# Reading a nanobody interface, substitution by substitution

The surface this nanobody covers on the nucleoside diphosphate kinase regulator from Gammaproteobacteria is a patchwork of strands, loops and short helical stretches. It mixes aromatic and aliphatic side chains with serines and charges of both signs.

Target sequence: MTALPPITVSTLDRERLYALLEKHPGDQEVVDHLYDELDRARFLEPEAMPDDVVRLNSRARFLHEDSGKTYELVLSMPAEASAGDDRLSILSPVGAALLGLSVGATIEWPSKGKTLHLRLTGVAQA

Starting nanobody (VHH): EVQLVESGGGLVQPGRSLTLSCAASGFPISFIVMGWYRQAPGKQRELVAAIGGGSTKYADSVKGRFTISRDNAKNSIYLQMNSLRPEDTALYYCAAGVGWKNPDYWGQGTQVTVSS

Predicted starting complex, target first:
Amino acid sequence: MTALPPITVSTLDRERLYALLEKHPGDQEVVDHLYDELDRARFLEPEAMPDDVVRLNSRARFLHEDSGKTYELVLSMPAEASAGDDRLSILSPVGAALLGLSVGATIEWPSKGKTLHLRLTGVAQA
Amino acid sequence: EVQLVESGGGLVQPGRSLTLSCAASGFPISFIVMGWYRQAPGKQRELVAAIGGGSTKYADSVKGRFTISRDNAKNSIYLQMNSLRPEDTALYYCAAGVGWKNPDYWGQGTQVTVSS
Repeated sequence: MTALPPITVSTLDRERLYALLEKHPGDQEVVDHLYDELDRARFLEPEAMPDDVVRLNSRARFLHEDSGKTYELVLSMPAEASAGDDRLSILSPVGAALLGLSVGATIEWPSKGKTLHLRLTGVAQA
Repeated sequence: EVQLVESGGGLVQPGRSLTLSCAASGFPISFIVMGWYRQAPGKQRELVAAIGGGSTKYADSVKGRFTISRDNAKNSIYLQMNSLRPEDTALYYCAAGVGWKNPDYWGQGTQVTVSS
């Protein structure tokens, strides 16, 4: 069995996320997931980050392959998530799963008794 | 199977308060963004309030008067509606989805009527 590779996270996002998680945000399951991912992540300076990897303030486009439904959302800190209709909090389950993914990666999301298979199809950096 | 069941609607006089409840089943509500939408006769459905991911969001027309809350133990969200006005008259829907817009799941709605 192949171990899952660590996600890639910028050093700026590392600092912001640890500061956020220290303050007791939101649901514990999401907090635990983020701690686990950060504990095993590869960290790069912001200028060294690949352009196709989701980070805070990335605009992520993803597709439900079975239905053709598309989503385009900006991964945001919770305080900023309510500032726009197209923002998704890092503390939401989907938001937490997006962090550090590259284009082509898949995440799962429950929908109407079926699990959605969502494919990351595009990333635009702020 | 995901089900959203609203309750608490009714006829109230202007200036009064009402609390809506939405019980979710088939998933833990901590897992998803949940919210309240409303649709008045002849108008499009609009977001009223949403909660998830450590954040809340409100329509400008209800800020300061309405409060959304979540109780994970009861798998429910609530909408506290204070200082009700006739323009708040609408069918109120509970909804759930990935983000603030385009919910994937909807309840059947509960009617709120604000009238003298």

Every complex here is a computed model, and every binding outcome is a prediction, with nothing measured. Numbering runs sequentially along each chain and follows no antibody scheme.

At the start, all three binding loops take part. Phe31 in CDR1 rests on target Trp109, the backbone of Gly53 in CDR2 hydrogen-bonds to target Ser89, and Val98 in CDR3 lies against target Tyr71 and Val94. Each round makes substitutions in the best nanobody so far, called the baseline.

## Round 1: p.Asn102Asp

For the binder carrying p.Asn102Asp, predicted association with the target is favored over the baseline. In CDR3, Asn102 only grazes target Lys69, whereas Asp102 hydrogen-bonds to it through its own backbone. A negative charge near the lysine plausibly helps settle the loop. The substitution is kept.

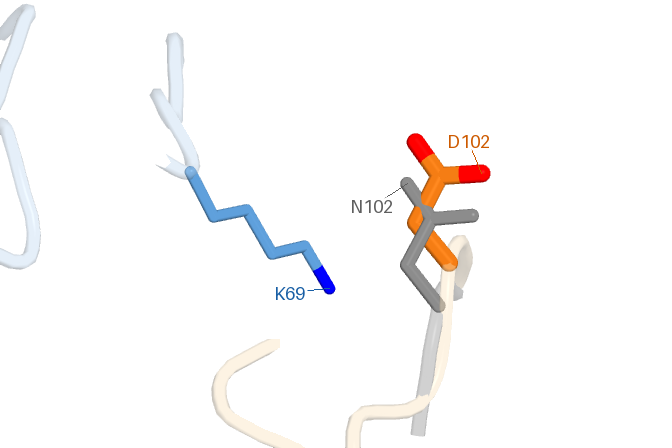
The p.Asn102Asp site beside target Lys69, with the old side chain gray, the new one orange and the target blue. The close-ups each come from a single predicted structure, whose polar contacts are dashed; the description keeps to bonds found in a majority of the models.

## Round 2: p.Pro28Gly and p.Asp102Glu

Honestly, the mutant with p.Pro28Gly and p.Asp102Glu looks like a large step backward in the predictions. In the baseline, Pro28 of CDR1 leans on target Lys112 and Asp102 bonds to target Lys69. The variant has no reliable pose. Glycine may loosen CDR1, or glutamate may reach too far, but the effects cannot be separated. Neither is kept.

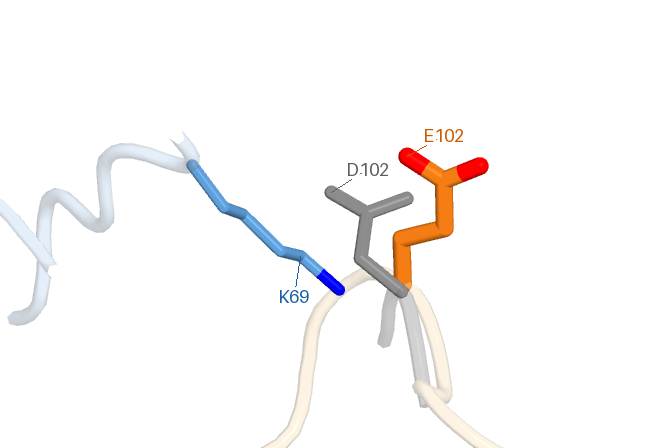
The p.Asp102Glu site with target Lys69.

## Round 3: p.Asp102Ser

Within the binder, p.Asp102Ser decreases predicted affinity. The model cannot place this variant with confidence, so the fate of the bond to target Lys69 is unknown. Both neutral residues tried here, asparagine and serine, trail aspartate, which suggests that charge matters. Asp102 stays.

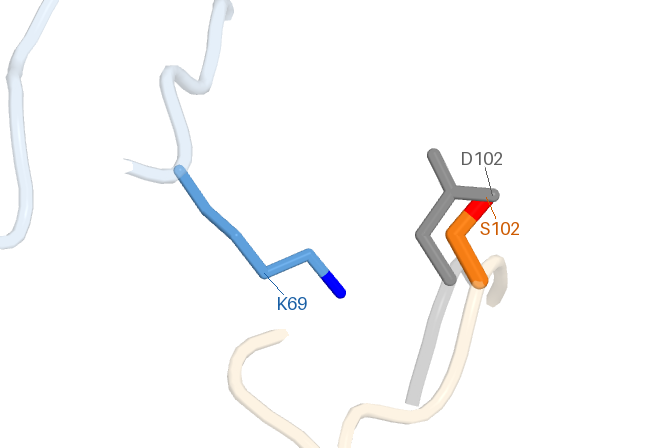
The p.Asp102Ser site with target Lys69.

## Round 4: p.Ser55Phe and p.Gly99Asn

Next to the baseline, the variant with p.Ser55Phe and p.Gly99Asn is predicted to bind better. In CDR2, Ser55's hydrogen bond to the backbone of target Pro78 gives way to a phenyl ring spread across target Pro78, Ala81, Ser82 and Ser89, small residues that a broad side chain can cover. In CDR3, Gly99 has no steady partner, while Asn99 hydrogen-bonds to the backbone of target Asp85.

Elsewhere, binder Trp100 gains hydrogen bonds to the target backbone at Ser82 and Gly84, and binder Asp102 forms a salt bridge with target Lys69. The binder loses Lys57's salt bridge to target Asp85, Asn72's bond to target Asp27 and Val98's contact with target Val94. Both substitutions carry forward, with the credit belonging to the pair.

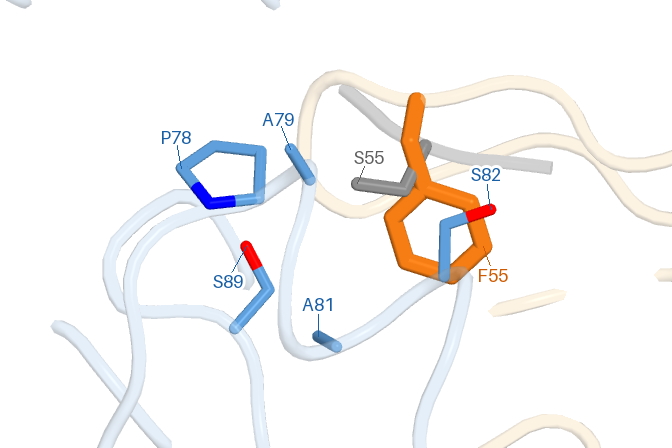
The p.Ser55Phe site with target Pro78, Ala81, Ser82 and Ser89.

## Round 5: p.Gly53Pro

With p.Gly53Pro, modeled association is strongly disfavored relative to the baseline. Gly53 in CDR2 bonds to target Ser89 through its backbone, and no dependable pose emerges with proline. Proline removes the amide hydrogen, restricts the backbone and adds bulk, any of which could spoil this close approach. Glycine stays.

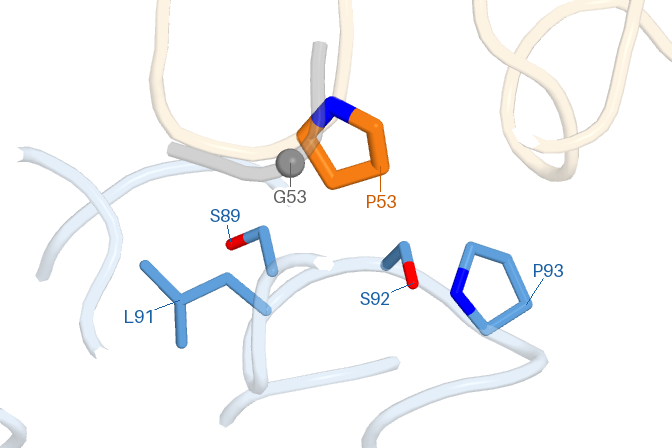
The p.Gly53Pro site with target Ser89, Leu91, Ser92 and Pro93.

## Round 6: p.Ser30Arg and p.Gly53Trp

The mutant combining p.Ser30Arg and p.Gly53Trp looks like a major setback in the models. In the baseline, Ser30 of CDR1 brushes target Asp27 and Pro93, and Gly53 bonds to target Ser89. The variant's placement is uncertain. Tryptophan may be too big for glycine's spot, though arginine could share the blame. Both are dropped.

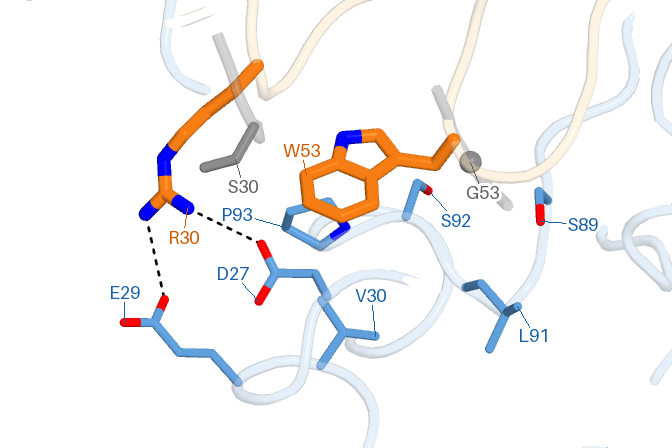
The p.Gly53Trp and p.Ser30Arg sites with target residues including Asp27, Glu29, Ser89 and Pro93.

## Round 7: p.Gly54Asp

The p.Gly54Asp change sharply decreases the binder's computed affinity. Gly54 in CDR2 lightly touches target His24, Pro78 and Leu91, and the aspartate variant yields no trustworthy pose. A carboxylate may be costly beside the nonpolar proline and leucine, or the loop may need glycine's flexibility. The baseline stands.

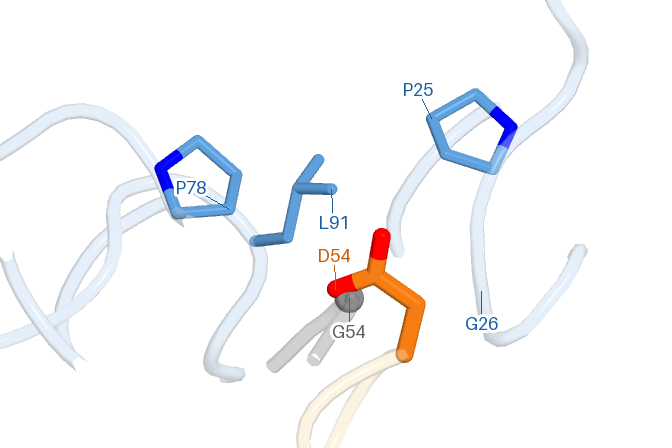
The p.Gly54Asp site with target Pro25, Gly26, Pro78 and Leu91.

## Round 8: p.Phe55Leu

Compared with the baseline, the p.Phe55Leu variant is expected to bind worse. Leucine still meets target Ala81 and Ser82 but misses Pro78 and Ser89. Binder Asn99 and Trp100 also lose hydrogen bonds to the target backbone, at Asp85 and at Ala81 and Ser82 respectively. Being hydrophobic seems insufficient without the ring's reach, and Phe55 remains.

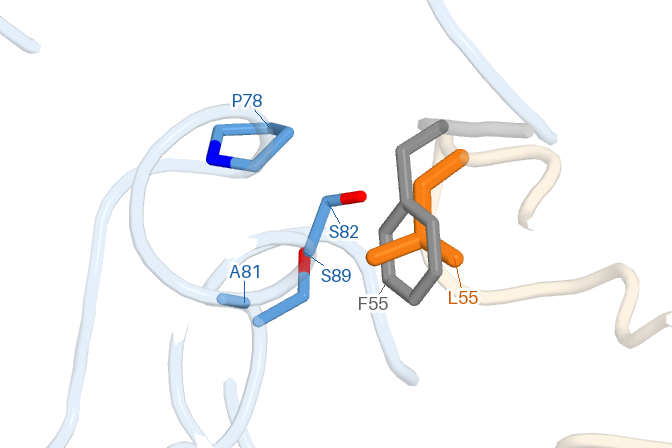
The p.Phe55Leu site with target Pro78, Ala81, Ser82 and Ser89.

## Round 9: p.Asn99Arg

For the binder carrying p.Asn99Arg, predicted association is heavily disfavored. Arginine might seem a natural partner for target Asp85, but Asn99 bonds to that residue's backbone, a job that may suit a short, neutral amide. Without a credible pose for the variant, this remains an inference. Asn99 is retained.

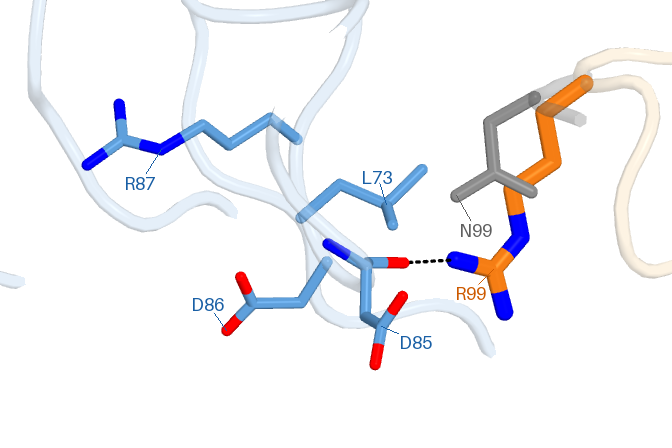
The p.Asn99Arg site with target Leu73, Asp85, Asp86 and Arg87.

## Round 10: p.Phe55Asn

Frankly, the p.Phe55Asn mutant looks like a big step backward in predicted binding. The model finds no convincing placement. A small polar amide probably cannot replace the ring's broad contact with target Pro78, Ala81, Ser82 and Ser89. The baseline is unchanged.

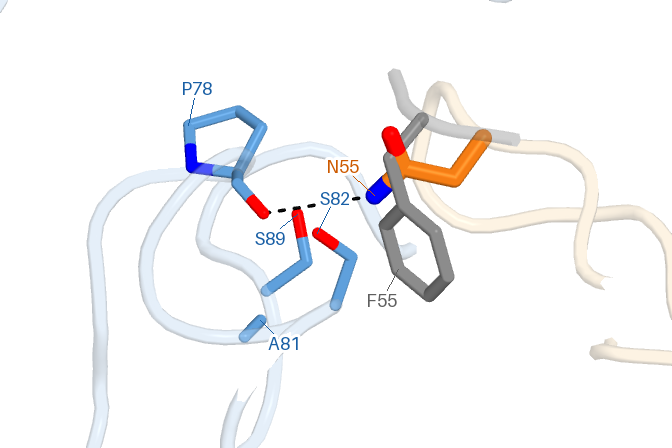
The p.Phe55Asn site with target Pro78, Ala81, Ser82 and Ser89.

## Round 11: p.Ser30His

Within the binder, p.Ser30His increases predicted affinity. Where Ser30 only skims target Asp27 and Pro93, histidine sits against Asp27. Its larger polar ring plausibly fills a gap between CDR1 and this acidic residue. Binder Trp100 loses its packing against target Asp85, but His30 joins the baseline.

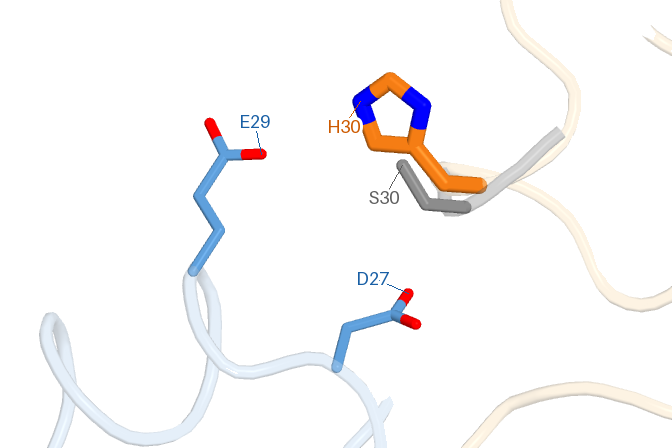
The p.Ser30His site with target Asp27 and Glu29.

## Round 12: p.Gly53Asn and p.Asn99Glu

Next to the baseline, the variant with p.Gly53Asn and p.Asn99Glu is modeled to bind far worse. Beforehand, Gly53 bonds to target Ser89, while Asn99 touches target Leu73 and bonds to the backbone of target Asp85. Afterward, the pose is unresolved. Crowding at position 53 and repulsion between glutamate and target Asp85 are both possible. Neither substitution is kept.

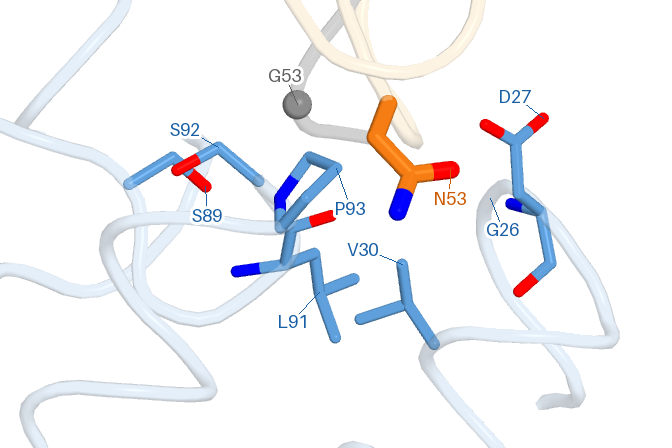
The p.Gly53Asn site, laid onto the earlier design's pose, with target residues including Asp27, Ser89 and Leu91.

## Round 13: p.Ile32Tyr

With p.Ile32Tyr, computed association is favored over the baseline. Ile32 in CDR1 makes no lasting contact, but tyrosine nestles against target His64 and Leu116 and hydrogen-bonds to the histidine. A ring tipped with a hydroxyl seems well matched to this partly polar patch of strands.

Nearby, binder Pro28 gains contact with target Lys114, and binder His30 touches and hydrogen-bonds to target Glu29, while binder Phe31 leaves target Pro93. Tyr32 carries forward.

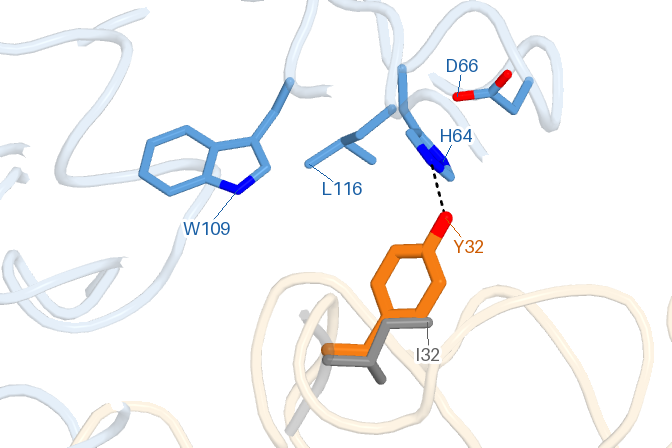
The p.Ile32Tyr site with target His64, Asp66, Trp109 and Leu116.

## Round 14: p.Phe55Leu

Now alongside His30 and Tyr32, the p.Phe55Leu mutant looks like a large step backward in the models. Leucine again keeps target Ala81 and Ser82 while giving up Pro78 and Ser89. Binder Trp100 loses its bond to the backbone of target Ser82 and its packing against target Gly84. The contacts do not explain why the penalty exceeds that in round 8. Phe55 stays.

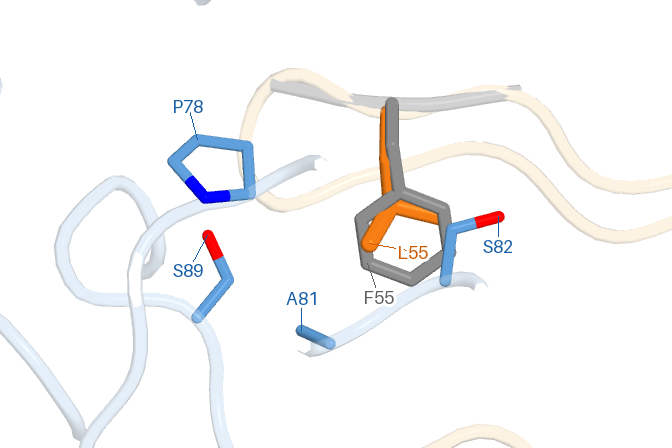
The p.Phe55Leu site in this background, with target Pro78, Ala81, Ser82 and Ser89.

## Round 15: p.Gly53Ser

The p.Gly53Ser change greatly decreases predicted affinity. Serine trades glycine's bond to target Ser89 for bonds to the target backbone at Asp27 and Leu91, and it presses against Asp27. Meanwhile, binder Phe55 slips off target Pro78 and Ala81, and binder His30 stops packing against target Glu29. Even a small side chain appears to shift CDR2 at a cost that new hydrogen bonds cannot repay. Glycine is retained.

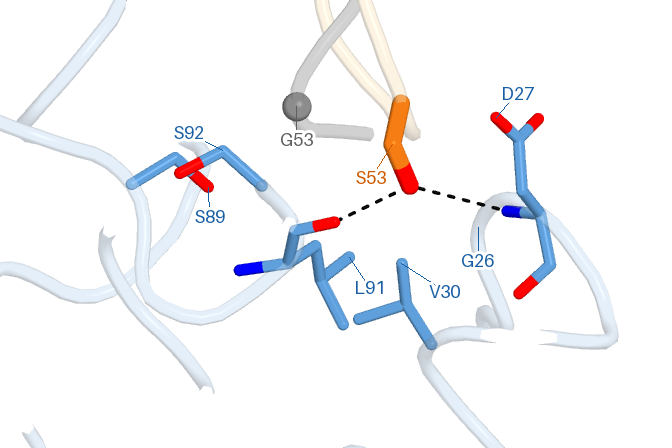
The p.Gly53Ser site with target residues including Asp27, Ser89 and Leu91.

## What this target wants

The best design overall comes from round 13. It carries p.Ser30His, p.Ile32Tyr, p.Ser55Phe, p.Gly99Asn and p.Asn102Asp, has a confidently modeled interface, and is predicted to bind far better than the start.

Final nanobody: EVQLVESGGGLVQPGRSLTLSCAASGFPIHFYVMGWYRQAPGKQRELVAAIGGGFTKYADSVKGRFTISRDNAKNSIYLQMNSLRPEDTALYYCAAGVNWKDPDYWGQGTQVTVSS

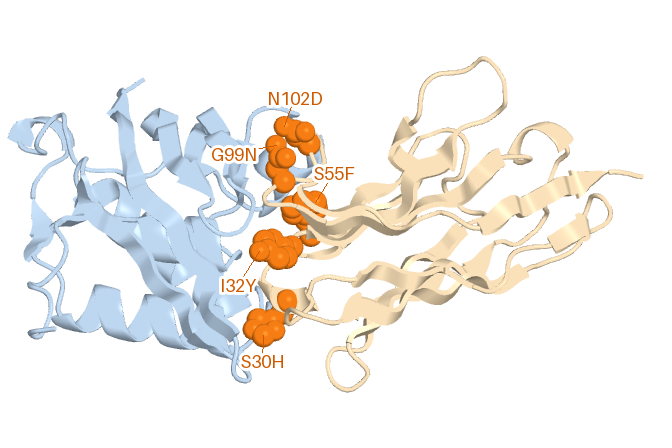
The whole final complex, with the target pale blue, the binder pale orange and side chains that differ from the start as orange spheres.

In CDR1, the predictions favor rings that can hydrogen-bond: His30 by target Glu29, and Tyr32 against target His64 and Leu116. In CDR2, they favor glycines at 53 and 54, followed by a broad aromatic at 55 that reaches target Pro78 and Ser89. In CDR3, they favor aspartate at 102 beside target Lys69 and a short amide at 99 facing the backbone of target Asp85, although Asn99's gain is seen only together with Phe55. Binder Phe31, Val98, Trp100 and Asp104 also carry the modeled interface, but no round tests them.

The predictions argue against adding a side chain at binder position 53, putting a charge at 54 or 99, shrinking the ring at 55, or neutralizing 102.